Biochemist: The target is a cupin from Pseudodesulfovibrio: MDDLFTHFSSGIIAQGNSIKDAKNLSWNPHPSNAGVSLKHLVTGSETDGRFSVHLVKLDAGAEIGEHVHENHWELHEVAGGDGVCLLEMGITSYGPGDINVLPENIKHYIKAGENGLLLMAKFIPALL

The starting minibinder is: GYSRAQLRKLIKEARDLIPDFQRKLRALIASGSNSPSSRKAKKTLRDMIKRAKRHLRRYQRELQ

Co-folded model of the target and the binder:
């Protein structure tokens, strides 16, 4: 069974008359969170700052430490694995198909479960 | 609201997180550092522990 995360990491990103191939985009290690890698599918320079779209891959047990994205709404769409998100308001369990909507200025912490965690993360306005 | 199965899962997740955060906090305290970054990390962990415990108690009440 093909998984959607793999497809998104190597698919076509179309905008108007141009396309790019996600396969040719780099995986970037997270600067401060071991076992976390990102692929920047759509950046702010391509959307006039309106939004950005990223694949986020967390190895089993990897963490994204508690943080806040000031002035950015964030959307997590779980493509695979399992995990947990600790928010100010509660805990959200992550499994394939789950969506978490993070309003701006909300502190959050993420930990991948034993199967790792695969997310598409969107930022409004663009993070990068 | 959450189903009973969802509440049990959230309770388990909170119970798993709290000891991990407590262990990290103890390690930071034992390091003896009092740098600004160390103080912020300790404060962050204390806040995360308090929040996870608050959510755990709420979910436990909801399950009853």
């Amino acid at each position: 069974m093909d998984d959607l995360f793999t497809h998104f990491s190597s698919g076509i990103i179309a905008q108007g008359n141009s396309i790019k191939d996600a396969k040719n985009l780099s995986w970037n290690p997270h600067p401060s969170n071991a076992g976390v890698s990102l692929k920047h599918l759509v950046t702010g320079s391509e959307t006039d700052g309106r939004f950005s779209v990223h694949l986020v891959k967390l190895d089993a047990g990897a963490e994204i430490g508690e943080h806040v994205h000031e002035n950015h709404w964030e959307l997590h769409e779980v493509a695979g694995g399992d995990g947990v998100c600790l928010l100010e308001m509660g805990i959200t369990s992550y499994g394939p198909g789950d969506i978490n909507v993070l309003p701006e200025n909300i502190k959050h912490y993420i930990k991948a479960g034993e199967n790792g965690l695969l997310l598409m993360a969107k930022f409004i306005p663009a993070l990068l | 609201g959450y189903s009973r199965a969802q509440l049990r899962k959230l309770i388990k997740e909170a119970r798993d997180l709290i000891p991990d955060f407590q262990r990290k906090l103890r390690a930071l305290i034992a390091s003896g550092s009092n740098s600004p970054s160390s103080r912020k990390a300790k404060k962050t962990l204390r806040d995360m522990i308090k929040r996870a415990k608050r959510h755990l108690r709420r979910y436990q009440r909801e399950l009853q």

Structural biologist: All structures and outcomes here are computed predictions, untested by experiment.

Biochemist: Does the Leu17Ser mutant outperform the starting design?

Structural biologist: No, it is predicted to bind far worse. Leu17, in the binder's first helix, rests against target Val84. Serine leaves no reliable binding pose, suggesting that this nonpolar contact matters.

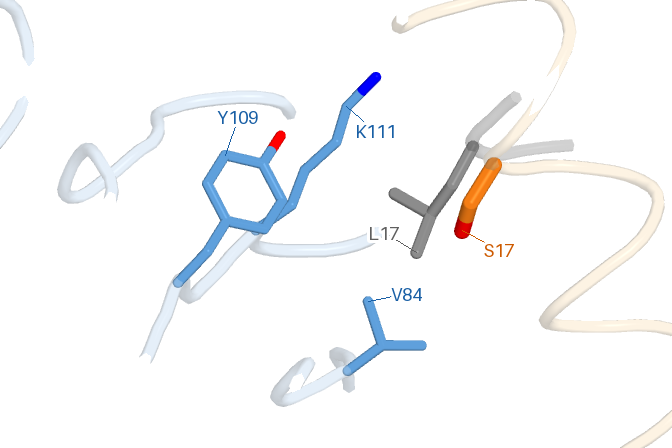
Leu17Ser near target Val84, Tyr109 and Lys111, with the old side chain gray, the new orange and target residues blue. The close-ups each come from a single predicted structure, whose polar contacts are dashed; the description keeps to bonds found in a majority of the models.

Biochemist: Does Ala52Thr/Arg58Glu make a better or a worse binder?

Structural biologist: Neither; predicted binding stays comparable. In the second helix, position 52 grazes target Leu86 and, as threonine, Ile91 too. Glu58 loses arginine's hydrogen bond to the target's Met89 backbone, and binder His55 leaves Ile91, apparently at little net cost.

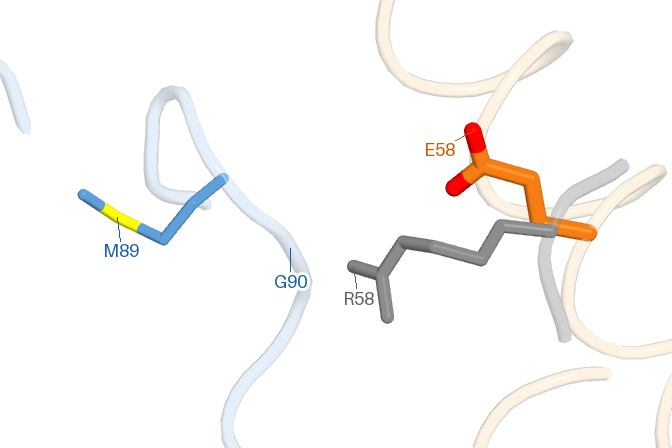
Arg58Glu beside target Met89 and Gly90.

Biochemist: If the binder carried Leu17Tyr, would binding strengthen?

Structural biologist: No, it is expected to weaken greatly, again without a dependable pose. With both serine and tyrosine failing, the spot against target Val84 seems to need a medium-sized hydrophobic residue.

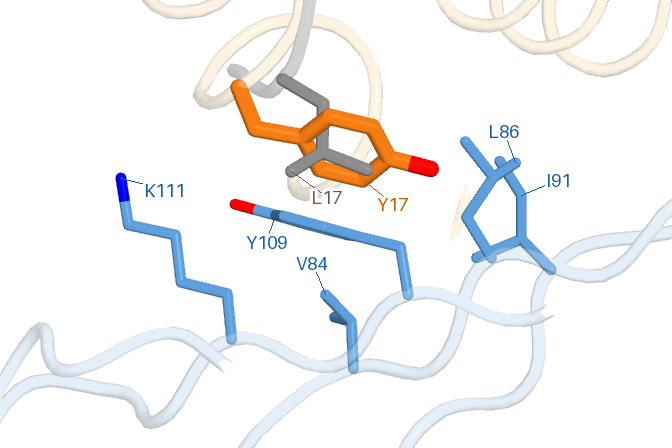
Leu17Tyr near target Val84, Leu86 and Tyr109.

Biochemist: If built, would Glu13Ser beat the incumbent?

Structural biologist: Probably not; they are modelled as even. Glu13, in the first helix, lies against target Val84 and Ser93 and hydrogen-bonds to the latter. Serine only brushes that surface, so these contacts look dispensable.

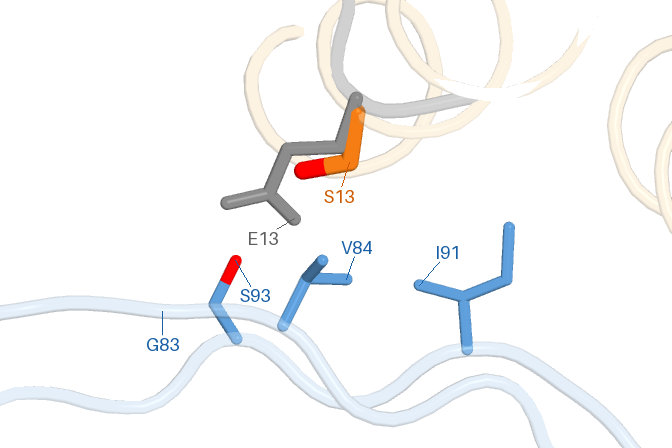
Glu13Ser near target Val84, Ile91 and Ser93.

Biochemist: Does Met48Arg outperform the incumbent?

Structural biologist: Yes, in the predictions, and it becomes the incumbent. Arginine keeps this second-helix position's packing against target Glu66, Leu86 and Tyr109 and adds a salt bridge to Glu66, the likely benefit. Binder Arg54 also pairs with target Glu88 and binder Leu17 reaches target Lys111, while binder Lys9 and Thr44 lose their contacts.

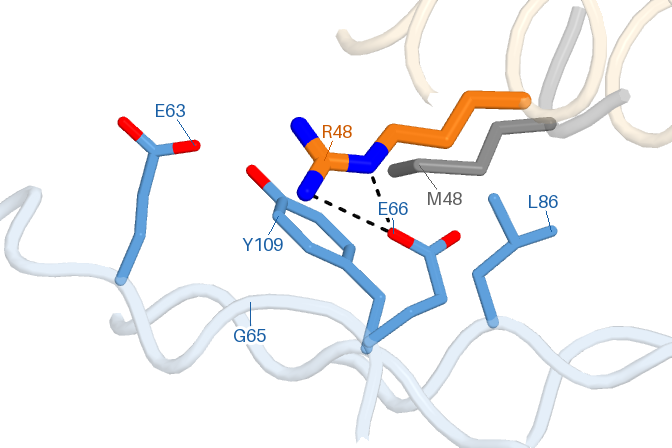
Met48Arg among target Glu63, Glu66, Leu86 and Tyr109.

Biochemist: Is the binder better or worse with Arg51Leu/Glu62Leu?

Structural biologist: Better, by prediction, and both second-helix changes are kept. Leu51 gives up a salt bridge to target Glu66 but still sits against target Leu86 and Glu88; perhaps a nonpolar residue suffices now that binder Arg48 pairs with Glu66. Position 62 has no lasting contact either way, and binder Lys9 regains target Ser93. Neither change can be credited alone.

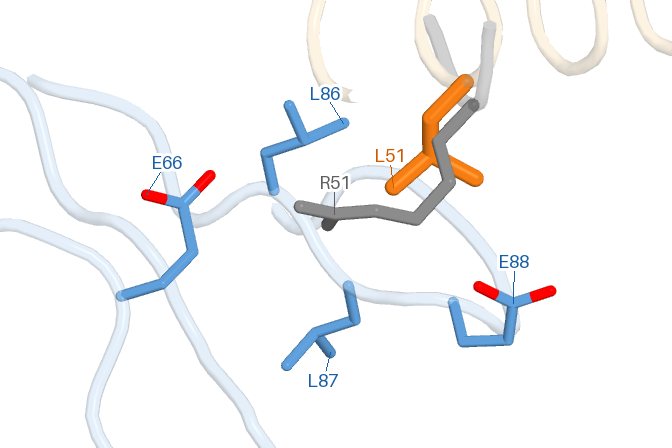
Arg51Leu near target Glu66, Leu86 and Glu88.

Biochemist: Would binding get stronger with Arg48Tyr/Arg54Lys?

Structural biologist: No, it is predicted to weaken. Tyr48 still touches target Leu86 and Tyr109 but lacks the salt bridges arginine now makes to Glu63 and Glu66. Lys54, on the same helix, loses the bridge and backbone hydrogen bond to target Glu88. Either loss could be responsible.

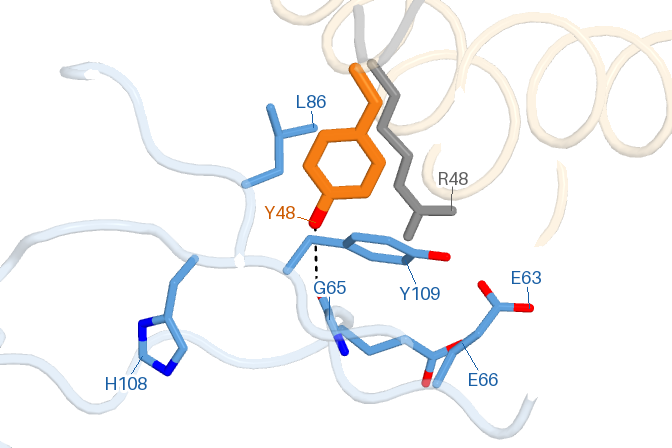
Arg48Tyr among target Glu63, Glu66, Leu86 and Tyr109.

Biochemist: Assuming Tyr59Phe were made, would it beat the incumbent?

Structural biologist: Probably not; its computed binding falls short. The ring, late in the second helix, still meets target Ile91, but without the hydroxyl it cannot hydrogen-bond to that residue's backbone, which probably explains the drop. Binder Lys9 also leaves target Ser93.

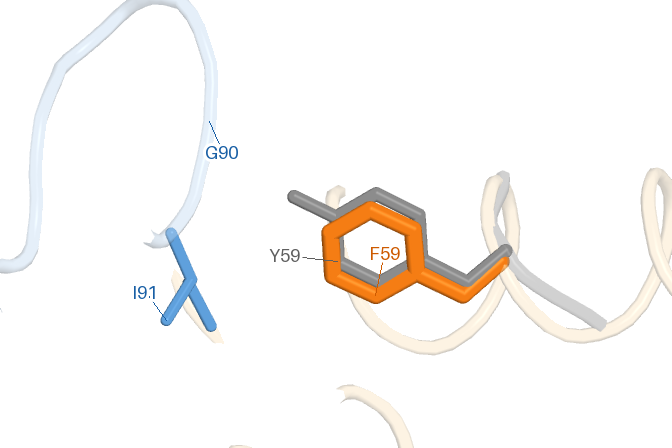
Tyr59Phe beside target Gly90 and Ile91.

Biochemist: Does Pro19Ala outperform the incumbent?

Structural biologist: Yes, it is predicted to bind better and is carried forward. Neither residue steadily touches the target. Binder Asp20 gains packing against target Lys111 and binder Lys9 loses target Ser93, which hardly explains the result. Replacing proline may steady the first helix by restoring a backbone hydrogen bond.

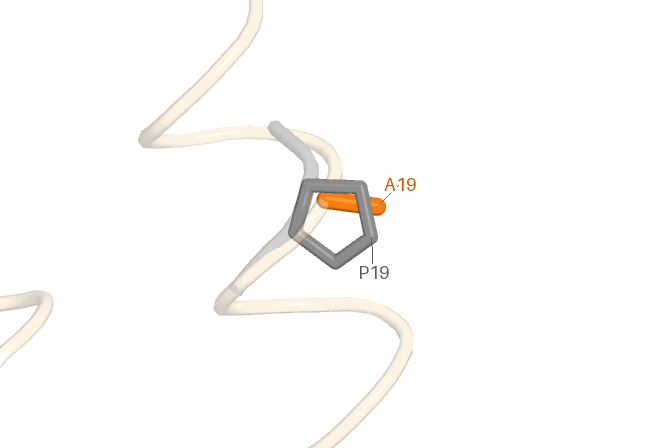
Pro19Ala, with no target residue near enough to draw.

Biochemist: Does Arg48Pro/Arg58Gly make the binder better or worse?

Structural biologist: Far worse, in the predictions. Pro48 touches only target Tyr109, abandoning Glu63 and Glu66, and Gly58 loses the bond to target Met89. Binder Asp47 now sits near the like-charged Glu66, and binder Phe21 leaves target Leu86. Proline and glycine may also destabilize the second helix.

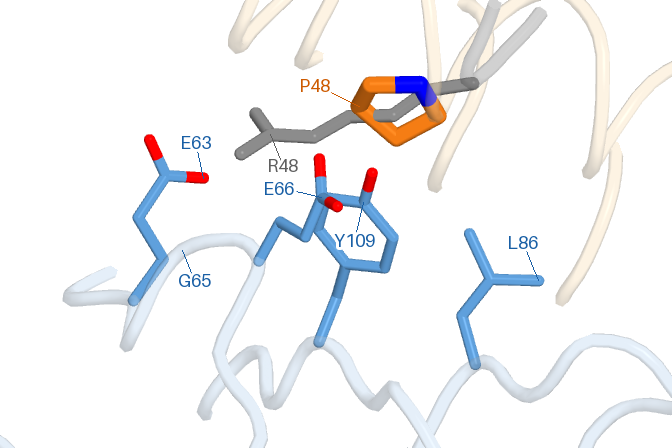
Arg48Pro near target Glu63, Glu66 and Tyr109.

Biochemist: If the binder carried Leu51Tyr, would it bind more strongly?

Structural biologist: No, modelled binding weakens. Tyrosine keeps contact with target Glu88 but loses Leu86. Binder Leu17 and Asp20 stop packing against target Lys111, and binder Arg54 loses its salt bridge, so the bulky ring may shift the fit.

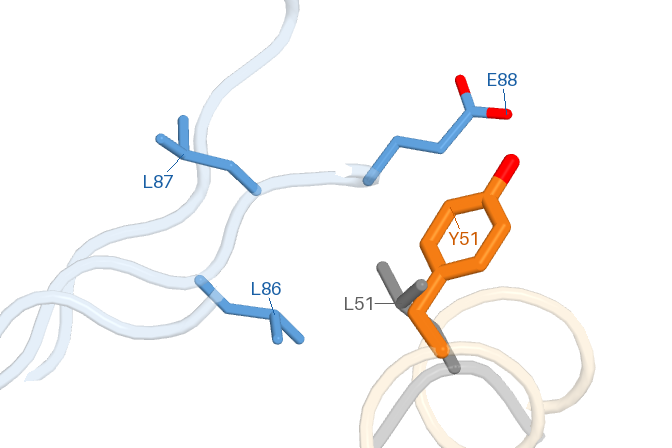
Leu51Tyr beside target Leu86, Leu87 and Glu88.

Biochemist: Would a Glu13Asp mutant beat the incumbent?

Structural biologist: Probably not; a tie is predicted. The shorter acid stops packing against target Ser93 but keeps the hydrogen bond to it and the contact with Val84. Position 13 again looks tolerant.

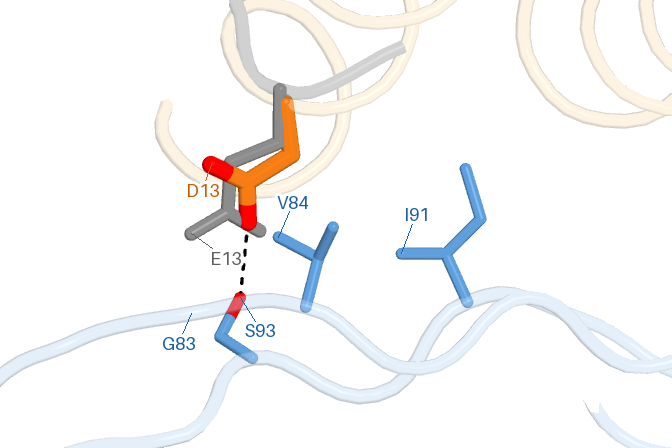
Glu13Asp near target Val84 and Ser93.

Biochemist: Does Phe21Val outperform the incumbent?

Structural biologist: No, they are predicted to perform alike. The first-helix ring lies against target Leu86 and Tyr109, whereas valine holds neither. Binder Leu17 moves from target Val84 and Lys111 onto Leu86, possibly compensating.

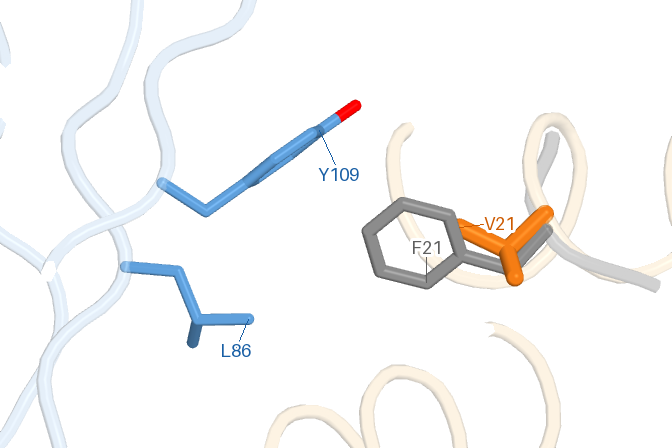
Phe21Val facing target Leu86 and Tyr109.

Biochemist: And Phe21Met: a better binder or a worse one?

Structural biologist: Neither; computed binding is comparable. Methionine also loses the ring's contacts, and binder Asp20 stops packing against target Lys111. Binder Leu17 again picks up target Leu86, which may be why the ring can be spared.

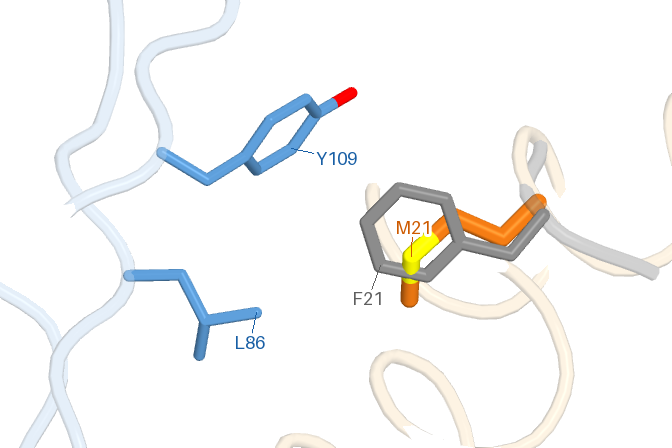
Phe21Met facing target Leu86 and Tyr109.

Biochemist: Would Glu13Gln/Leu51Tyr strengthen binding?

Structural biologist: No, it is expected to weaken it. Gln13 keeps the same contacts as aspartate, while Tyr51 again loses target Leu86. Packing against target Lys111 goes too, as does binder Arg48's bridge to target Glu63. Tyrosine is the likelier cause, since it also falls short alone.

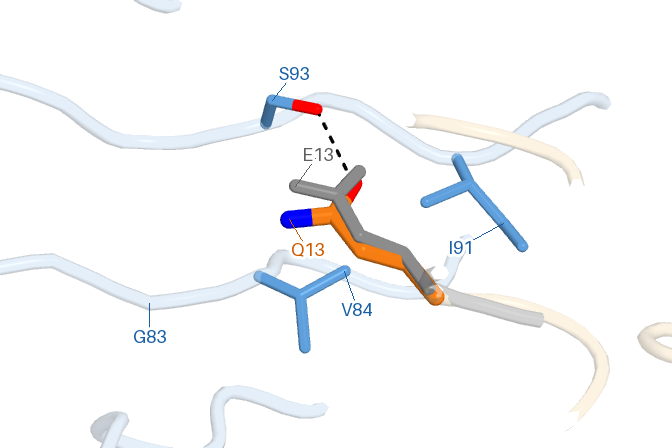
Glu13Gln near target Val84 and Ser93.

Biochemist: If built, would Ser33Asp/Ala52Thr beat the incumbent?

Structural biologist: Probably not; the predictions put them level. Position 33, in the binder's loop, has no stable target contact as either residue. Thr52 adds only a glancing touch on target Ile91 to that on Leu86, and binder Asp20 loses its packing against target Lys111.

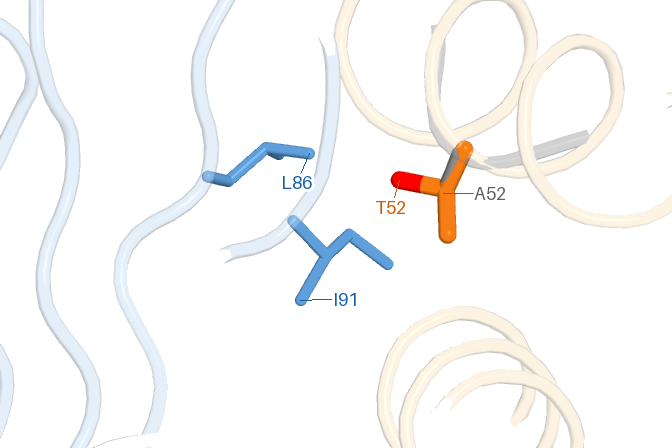
Ala52Thr near target Leu86 and Ile91.

Biochemist: Which design is best overall?

Structural biologist: The one carrying Pro19Ala/Met48Arg/Arg51Leu/Glu62Leu, predicted to bind far better than the start, with a confidently modelled interface: GYSRAQLRKLIKEARDLIADFQRKLRALIASGSNSPSSRKAKKTLRDRIKLAKRHLRRYQRLLQ

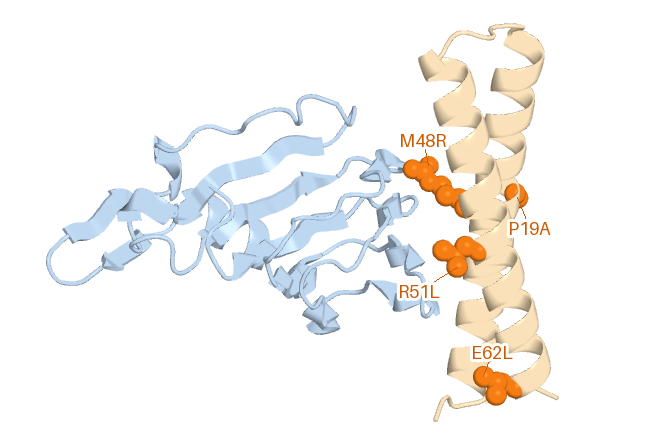
The final complex, with the target pale blue, the binder pale orange and changed side chains as orange spheres.

Biochemist: What does this target want from a binder?

Structural biologist: The predictions favor nonpolar cover for its strand residues Val84, Leu86 and Ile91, bordered by positive charges for its glutamates. Binder Arg48 bridges target Glu63 and Glu66, binder Lys24 also meets Glu63, and binder Arg54 pairs with target Glu88. Leucine suits binder positions 17 and 51, and tyrosine at 59 hydrogen-bonds to the target's backbone, as does binder His55. Alanine is preferred to proline at 19, while 13, 21 and 52 tolerate the changes tried.

They disfavor a small polar residue at 17, tyrosine at 17 or 51, removing the hydroxyl at 59, and combinations that strip the salt bridges at 48 or put helix breakers in the second helix.